A phenylalanine sits at the very end of the target's chain, on a loop beside a patch of hydrophobic side chains. The target is a bacterial helix-turn-helix transcriptional regulator, possibly just one domain of it, and the starting design was a 77-residue minibinder that faced this patch with helices 1 and 3.

Target sequence: MKRADQIKSLFGQRVKQLRLQAGMSQEAFADKCGLDRTYISGIERGVRNPTLEVINTIANGLNVKLDVLFQF

Starting binder: MEEEEEEGEASEENRREVRRIIRKSLERVDRYMEENGGGASDEVKEVKEALEDLLDDNLDNALAIFGALHEVKEIVR

In silico complex, binder last:
């Protein structure tokens, strides 16, 4: 059984991994995405449930395609 | 509705891309079920049904999609 909080944590870890690989701070990444740093922090900590539009914005900020973000 | 002029086109492109990813994942699940004699476990049947339900929705639950795709990777190659 997969719980929603486990899914959020897995997604958040993926986002953090890709952000660190790109060498960006949370603040720089948030600025690039046009989002609040606190919101980015919440996503990475697995406490937010972002919409598909926000997830696409994150992918663009990481310079990856959606399929890369979804299939780790 | 579909005439929500501003962001509808970008959302449509995003939804189209995600539907393509889901459909590819369904193809992998179908192949897995065929290779296992059609007697797939309850886990495989559940993830297939979840993906089919997500295709019928407006893809409003993005992390549910993420979770289902992740589960396919855990079950099939």
């Amino acid at each position: 059984m997969k719980r929603a909080d486990q899914i959020k944590s897995l997604f958040g870890q993926r986002v953090k991994q890709l952000r660190l690989q790109a060498g960006m701070s949370q603040e720089a990444f948030a600025d690039k995405c046009g989002l609040d740093r606190t919101y980015i922090s919440g996503i990475e900590r697995g406490v937010r449930n972002p919409t598909l539009e926000v997830i696409n914005t994150i992918a663009n900020g990481l310079n990856v395609k959606l399929d890369v973000l979804f299939q780790f | 509705m579909e005439e929500e002029e501003e962001e509808g086109e970008a959302s449509e492109e995003n939804r189209r891309e995600v539907r393509r990813i889901i459909r590819k994942s369904l193809e992998r699940v179908d192949r897995y079920m065929e290779e296992n004699g059609g007697g797939a476990s309850d886990e495989v049947k559940e993830v297939k049904e979840a993906l089919e339900d997500l295709l019928d929705d407006n893809l409003d639950n993005a992390l549910a999609i993420f979770g289902a795709l992740h589960e396919v990777k855990e079950i099939v190659r």

All structures and outcomes here were computed, and none was measured. A script made each set of changes to the template, meaning the best design so far, which at first was the starting binder. Residues belong to the binder unless identified as the target's.

## Design 1: Both helices and a loop

The first design combined p.Asn14Asp + p.Glu17Phe + p.Leu59Phe + p.Leu69Val. On helix 1, Asn14 had hydrogen-bonded to target Asn56, and Glu17 lay near the similarly charged target Asp67. Loop residue Leu59 grazed target Leu52, while Leu69 on helix 3 rested against target Phe70.

Predicted binding was weaker. The binder could not be placed reliably, leaving no contacts to explain why.

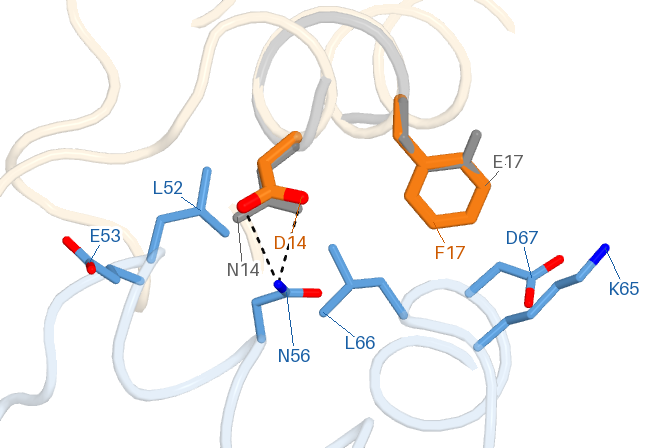
Changes p.Asn14Asp + p.Glu17Phe, with old side chains in gray, new ones in orange and target residues, including Asn56 and Asp67, in blue. Here and below, any dashes link polar atoms that lie close in one sampled model; the text follows the consensus of the predictions, so the two can differ.

## Design 2: Positions 14, 21, 66 and 67

Next came p.Asn14Ser + p.Ile21Val + p.Phe66Tyr + p.Gly67Gln. Asn14 had bonded to target Asn56, and Ile21 touched target Asp67. On helix 3, Phe66 nestled among target Leu10, Phe11, Phe70 and Phe72, while Gly67 brushed target Ile7.

This design underperformed in silico and gave no dependable pose. A tyrosine hydroxyl may be costly to bury in such oily surroundings, though any of the changes could have contributed.

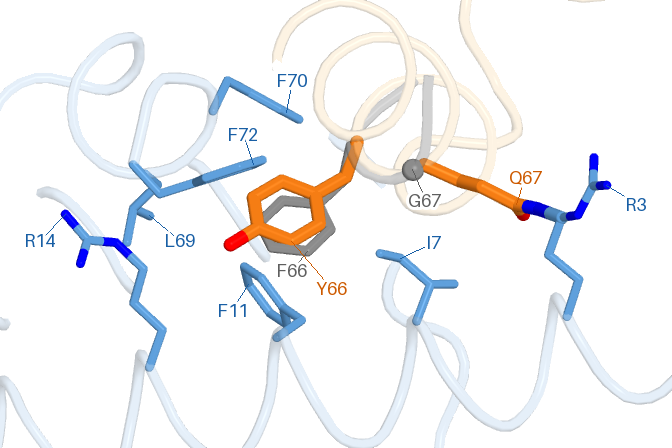
Changes p.Phe66Tyr + p.Gly67Gln with target Ile7, Phe11, Phe70 and Phe72.

## Design 3: Aspartate, methionine and tyrosine

With p.Asn14Asp + p.Ile21Met + p.Phe66Tyr, the changes again fell on the residues facing target Asn56, Asp67 and the aromatic cluster, respectively.

The result was inferior by the score, and its placement was uncertain. Both Asp14 and Tyr66 had appeared in earlier losing designs, so neither could be singled out.

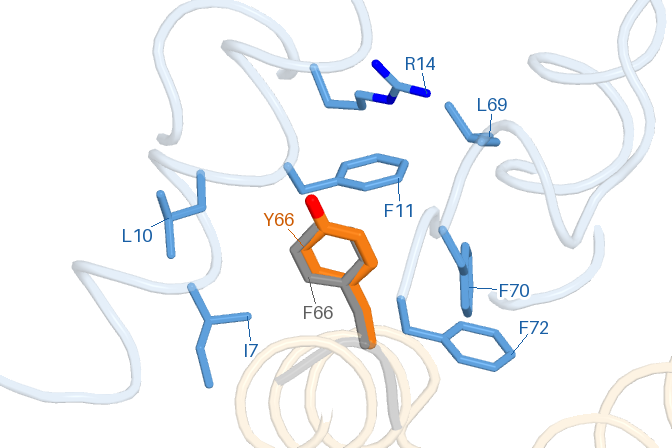
Change p.Phe66Tyr with target Leu10, Phe11, Phe70 and Phe72.

## Design 4: A charge reversal

The single change p.Glu71Arg replaced a helix 3 glutamate that had no lasting contact with the target.

Predicted binding was about the same, and the template was retained. Arg71 lay against target Arg3, where repulsion between positive charges may have offset the added packing.

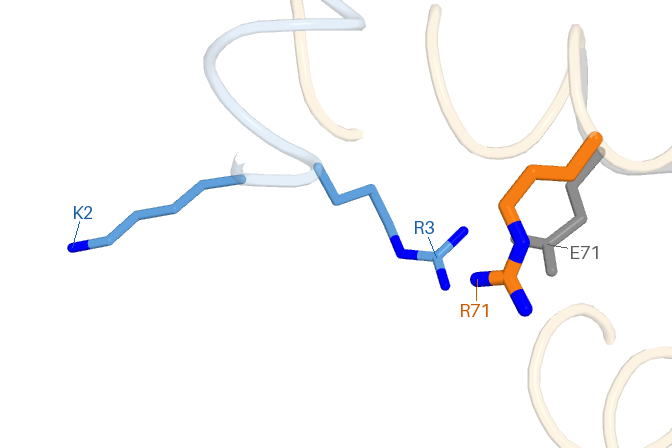
Change p.Glu71Arg with target Lys2 and Arg3.

## Design 5: Hydrophobic shapes

This design carried p.Arg15Ile + p.Ile21Met + p.Leu63Ile + p.Ile65Val. Arg15 had skimmed target Leu52, and Ile21 met target Asp67. On helix 3, Leu63 lay against target Lys8, Phe11, Asn49 and Pro50, and Ile65 against target Phe70.

The modelled interface deteriorated. Yet the old contacts survived, while Met21 added target Phe70, Ile63 added target Ile7 and Ala62 reached target Ile55. The contacts did not explain the loss.

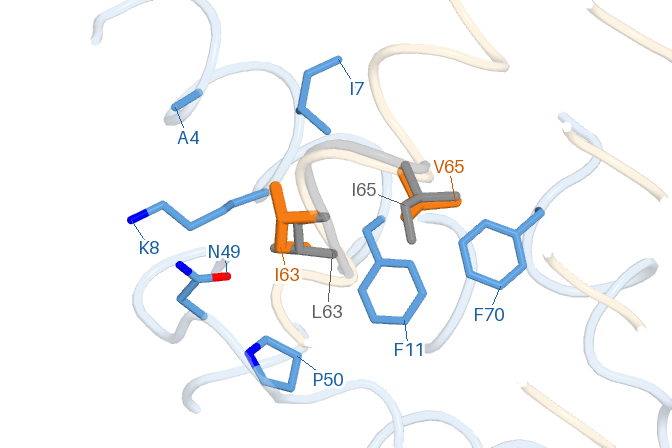
Changes p.Leu63Ile + p.Ile65Val with target Ile7, Phe11, Pro50 and Phe70.

## Design 6: Positions 17, 20, 59 and 62

The changes were p.Glu17Asp + p.Arg20His + p.Leu59Met + p.Ala62Leu. Glu17 had sat near target Asp67, with which Arg20 formed a salt bridge. Ala62 on helix 3 touched target Leu52, as did Leu59, faintly.

Predicted binding weakened, and no trustworthy pose emerged. Mostly neutral histidine would be a poor salt bridge partner, and leucine may have crowded position 62.

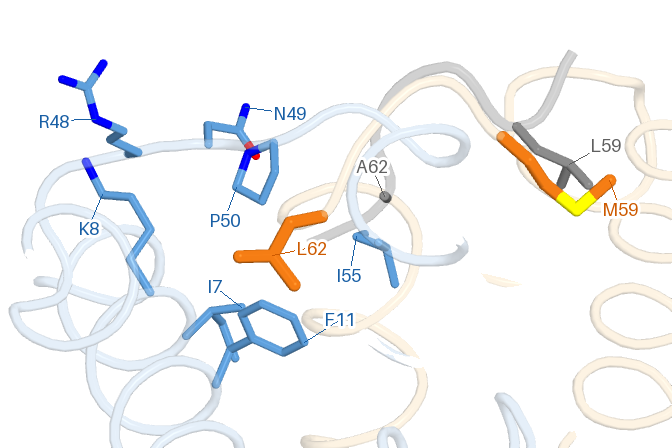
Changes p.Leu59Met + p.Ala62Leu with target Phe11, Asn49, Pro50 and Ile55.

## Design 7: Lysine to arginine

On helix 1, p.Lys24Arg altered a residue with no persistent target contact.

The design was roughly level by the score, so the starting binder remained the template. Arg24 found no steady partner either. Elsewhere, Glu71 touched target Met1 and hydrogen-bonded to its backbone, without evident benefit.

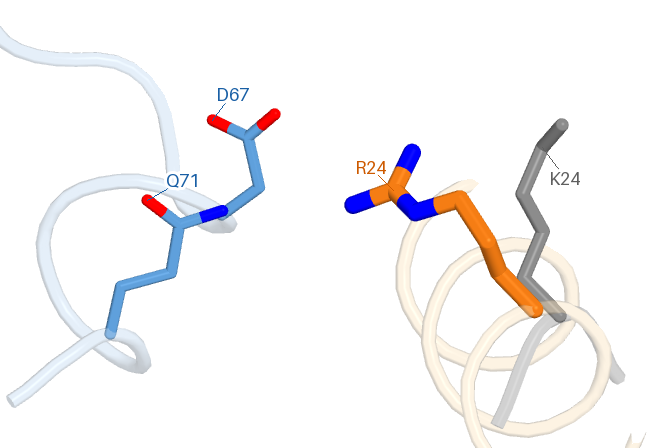
Change p.Lys24Arg with target Asp67 and Gln71.

## Design 8: Helix 1 and the loop

In p.Asn14Val + p.Ser25Ala + p.Leu59Val + p.Asp60Asn, only Asn14 had been firmly engaged, through target Asn56. Leu59 had grazed target Leu52, while Ser25 and Asp60 lacked steady partners.

Predicted binding was far stronger, and this became the template. Val14 packed against target Leu52 and Asn56, and Ala25 against target Phe72. That terminal residue lost contact with binder Phe66 and His70 and met Lys24, which hydrogen-bonded to its backbone. Ile21 also reached target Leu66.

Val59 and Asn60 gained nothing, suggesting that a less polar helix 1 suited the hydrophobic patch, although no change was tested alone.

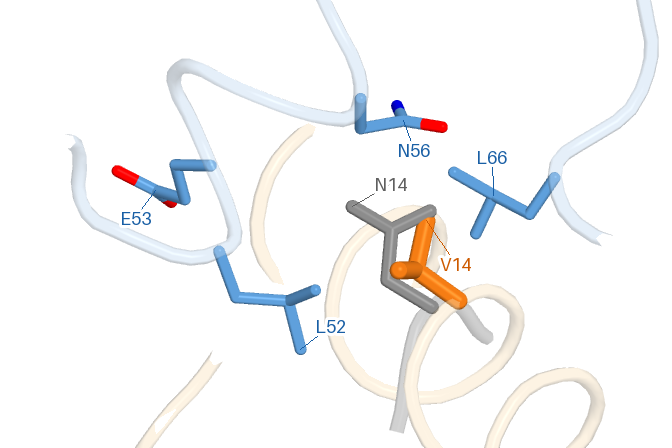
Change p.Asn14Val with target Leu52, Glu53, Asn56 and Leu66.

## Design 9: Positions 1, 17, 25 and 60

The new template received p.Met1Glu + p.Glu17Leu + p.Ala25Ser + p.Asn60Asp. Glu17 had touched target Leu66 near target Asp67, and Ala25 rested on target Phe72. Met1 and Asn60 had no regular contacts.

The modelled interface deteriorated sharply. Leu17 still met target Leu66, but Ile21 no longer did, and neither Ser25 nor Lys24 held target Phe72, which returned to helix 3. This reversal hinted that Ala25 helped seat the target's tail.

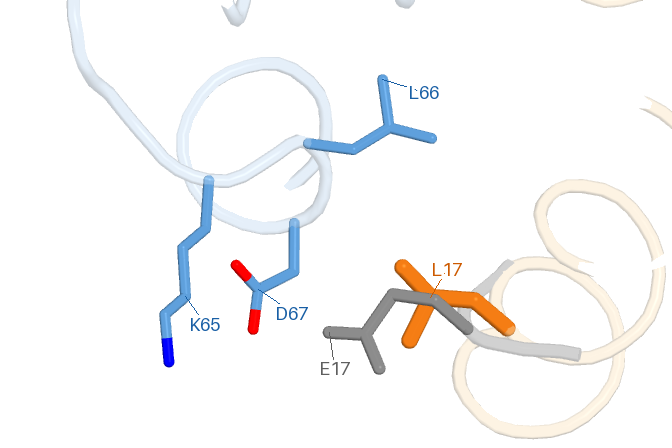
Change p.Glu17Leu with target Lys65, Leu66 and Asp67.

## Design 10: Around the target's tail

Here the changes were p.Glu7Asp + p.Lys24Arg + p.Ala25Val + p.Phe66Val. Loop residue Glu7 had brushed target Glu53, Lys24 and Ala25 held target Phe72, and Phe66 contacted target Leu10, Phe11 and Phe70.

The design was far inferior by the score. Arg24 formed a salt bridge with target Asp67, but positions 24 and 25 released the tail. Val66 touched target Ile7, Phe11, Phe70 and Phe72, while Leu63 lost target Phe11 and Pro50. Valine may have been too bulky at 25 and too small at 66.

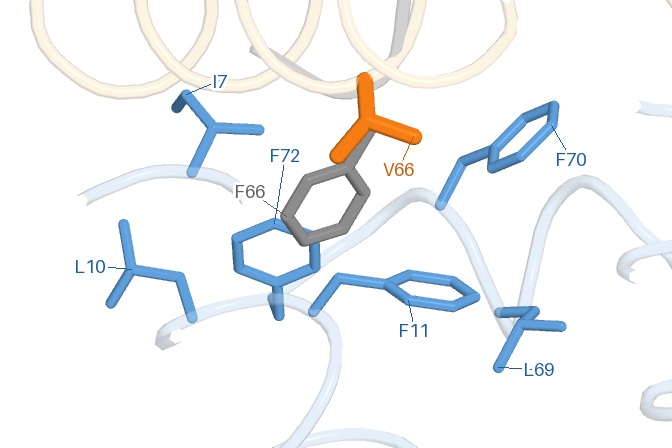
Change p.Phe66Val with target Ile7, Leu10, Phe11 and Phe70.

## Design 11: A ring at position 18

A lone change, p.Val18Phe, enlarged a helix 1 residue that had leaned on target Leu52.

It outperformed the template in silico and was carried forward. Phe18 spanned target Leu52, Ile55, Leu66 and Phe70, probably filling hydrophobic space beyond valine's reach. Ile21 also gained target Phe70, Phe66 gained target Ile7, and Lys24 formed a salt bridge with target Asp67.

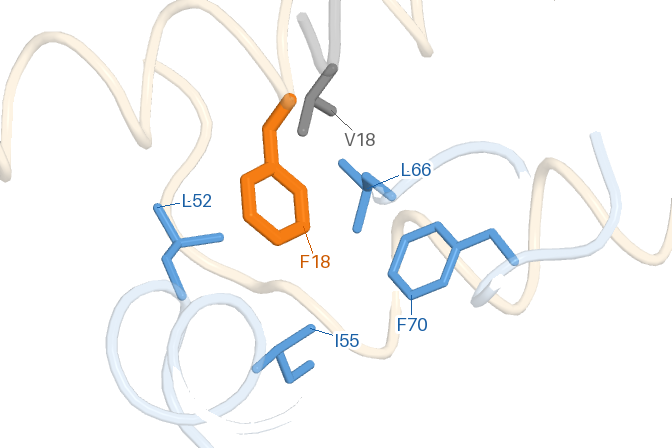
Change p.Val18Phe with target Leu52, Ile55, Leu66 and Phe70.

## Design 12: A charge at position 62

Another single change, p.Ala62Asp, replaced the methyl group that had sat against target Leu52 and Ile55.

Predicted binding was much weaker. Asp62 instead contacted target Asn49, Pro50 and Thr51, hydrogen-bonding to the asparagine, and Ile21 lost target Phe72. The new bond probably could not repay the cost of stripping water from a carboxylate beside a hydrophobic surface.

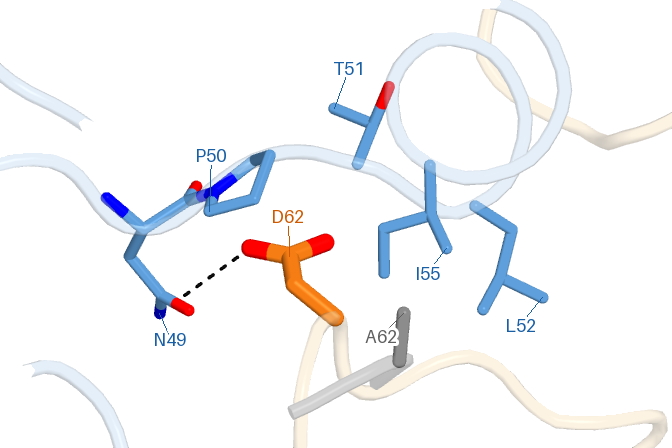
Change p.Ala62Asp with target Asn49, Pro50, Thr51, Leu52 and Ile55.

## Design 13: Redistributing bulk

This design brought together p.Arg15Ser + p.Ala62Phe + p.Ile65Met + p.Phe66Ile. Arg15 and Ile65 had made only glancing contacts. Ala62 touched target Leu52 and Ile55, and Phe66 met target Ile7, Leu10, Phe11 and Phe70.

It underperformed badly in silico, and the binder shifted. Phe62 reached target Phe11, Pro50 and Ile55, and Met65 met target Phe70, but Ile66 lacked target Leu10 and Phe11, and the Lys24 salt bridge disappeared. A ring at 62 apparently could not stand in for one at 66.

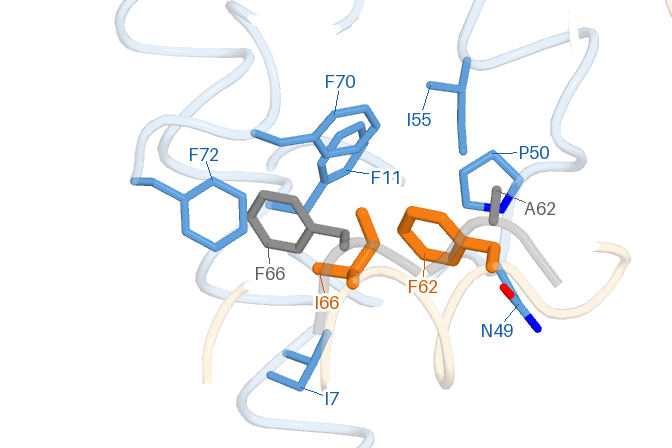
Changes p.Ala62Phe + p.Phe66Ile with target Phe11, Pro50, Ile55 and Phe70.

## Design 14: Arginine, methionine and tryptophans

Next was p.Val14Arg + p.Glu17Trp + p.Lys24Met + p.Leu69Trp. Val14 had contacted target Leu52, Glu53 and Asn56, and Glu17 lay near target Asp67. Lys24 bonded to target Asp67 and Phe72, while Leu69 covered target Phe70 and Phe72.

Predicted binding was far weaker, with no reliable placement. Methionine cannot make lysine's polar bonds, and the larger side chains may not have fitted.

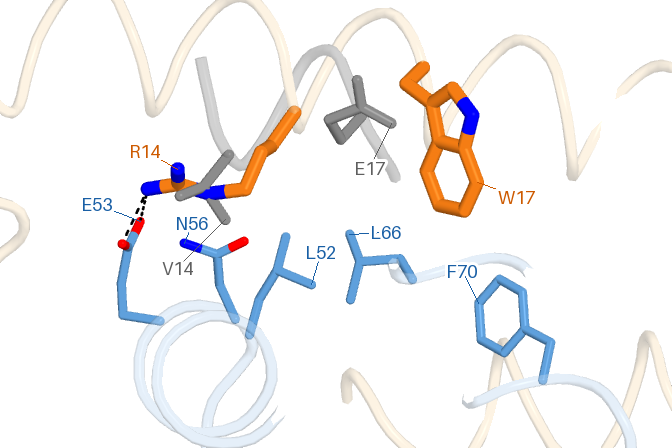
Changes p.Val14Arg + p.Glu17Trp with target Leu52, Glu53, Asn56 and Leu66.

## Design 15: Positions 15, 21 and 70

Before p.Arg15Tyr + p.Ile21Ala + p.His70Arg, Arg15 had skimmed target Leu52, Ile21 lay against target Leu66, Phe70 and Phe72, and His70 touched target Leu10.

By the score, the design was markedly inferior, and its pose was unresolved. Alanine probably gave up central packing, and Arg70 may have been repelled by the target's positively charged N-terminal end.

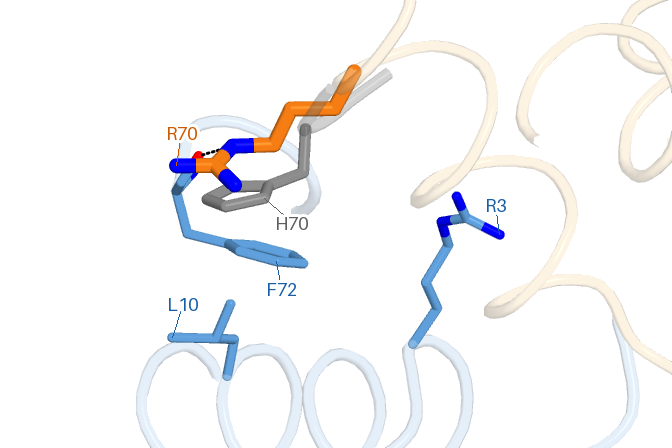
Change p.His70Arg with target Arg3, Leu10 and Phe72.

## Design 16: Neutral polar side chains

The set p.Asn61Thr + p.Phe66Tyr + p.Glu71Gln + p.Val72Asn altered helix 3 and the preceding loop. Asn61 had grazed target Asn49, and Phe66 occupied its hydrophobic cluster. In this template, Glu71 formed a salt bridge with target Arg3, and Val72 touched target Phe72.

The design heavily underperformed in silico. Like the earlier designs containing Tyr66, it had no convincing pose. That cast further suspicion on the hydroxyl, though removing a charge at 71 and a hydrophobic group at 72 could also have mattered.

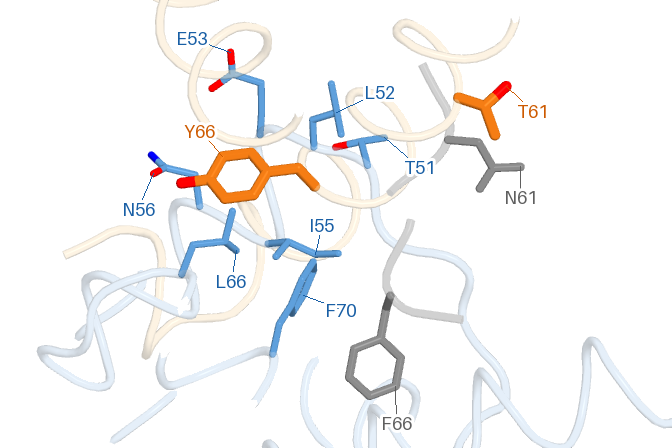
Changes p.Asn61Thr + p.Phe66Tyr, laid onto the template's pose, with target Leu52, Ile55, Leu66 and Phe70.

## Design 17: Positions 26, 63 and 70

The changes were p.Leu26Ile + p.Leu63Met + p.His70Asp. Leu26 on helix 1 had no steady partner, Leu63 contacted target Lys8, Phe11, Asn49 and Pro50, and His70 rested on target Leu10.

The modelled interface improved, and all three changes were kept. Met63 exchanged target Asn49 for target Ile7, Asp70 formed a salt bridge with target Lys2, and Glu71 met target Met1. Ile26 stayed unengaged. Flexible hydrophobic packing and complementary charge were both plausible reasons, but their effects could not be separated.

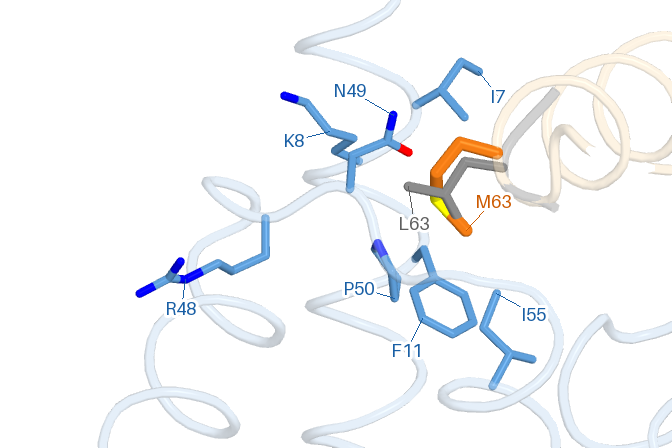
Change p.Leu63Met with target Ile7, Lys8, Phe11 and Pro50.

## What the target wants

Design 17 was the best overall, with far stronger predicted binding than the start and a confidently modelled interface. It carried p.Asn14Val + p.Val18Phe + p.Ser25Ala + p.Leu26Ile + p.Leu59Val + p.Asp60Asn + p.Leu63Met + p.His70Asp.

Final binder: MEEEEEEGEASEEVRREFRRIIRKAIERVDRYMEENGGGASDEVKEVKEALEDLLDDNVNNAMAIFGALDEVKEIVR

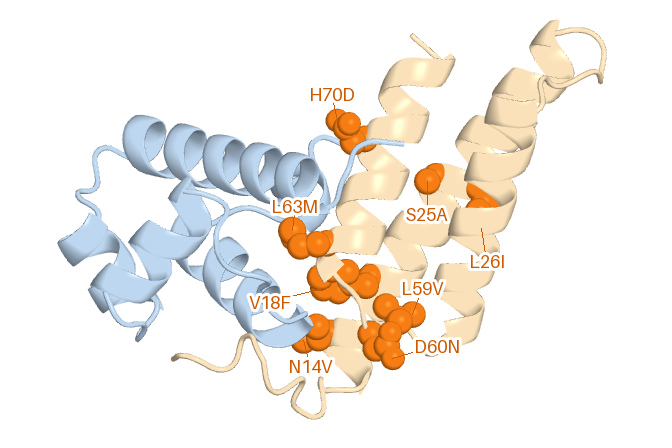
The whole final complex, with the target in pale blue, the binder in pale orange and side chains that differ from the start as orange spheres.

The predictions favor a hydrophobic face with carefully sized side chains. On helix 1, that means valine at 14 against target Leu52, phenylalanine at 18 reaching target Ile55, Leu66 and Phe70, and isoleucine at 21 with alanine at 25 against target Phe72. Only Phe18 showed its benefit in isolation. On helix 3, they favor alanine at 62, methionine at 63 and phenylalanine at 66 beside target Ile7 and Phe11, and leucine at 69 against target Phe70.

Around the rim, they favor complementary charges: Arg20 and Lys24 facing target Asp67, and Asp70 and Glu74 facing target Lys2, with Lys24 and Lys73 hydrogen-bonding to the backbone of the target's tail.

The clearest thing to avoid is aspartate at 62. Combined changes also argue, less directly, against bulk at 62, replacing Phe66, shrinking Ile21 and disturbing Lys24 and Ala25 once they hold the target's terminal phenylalanine.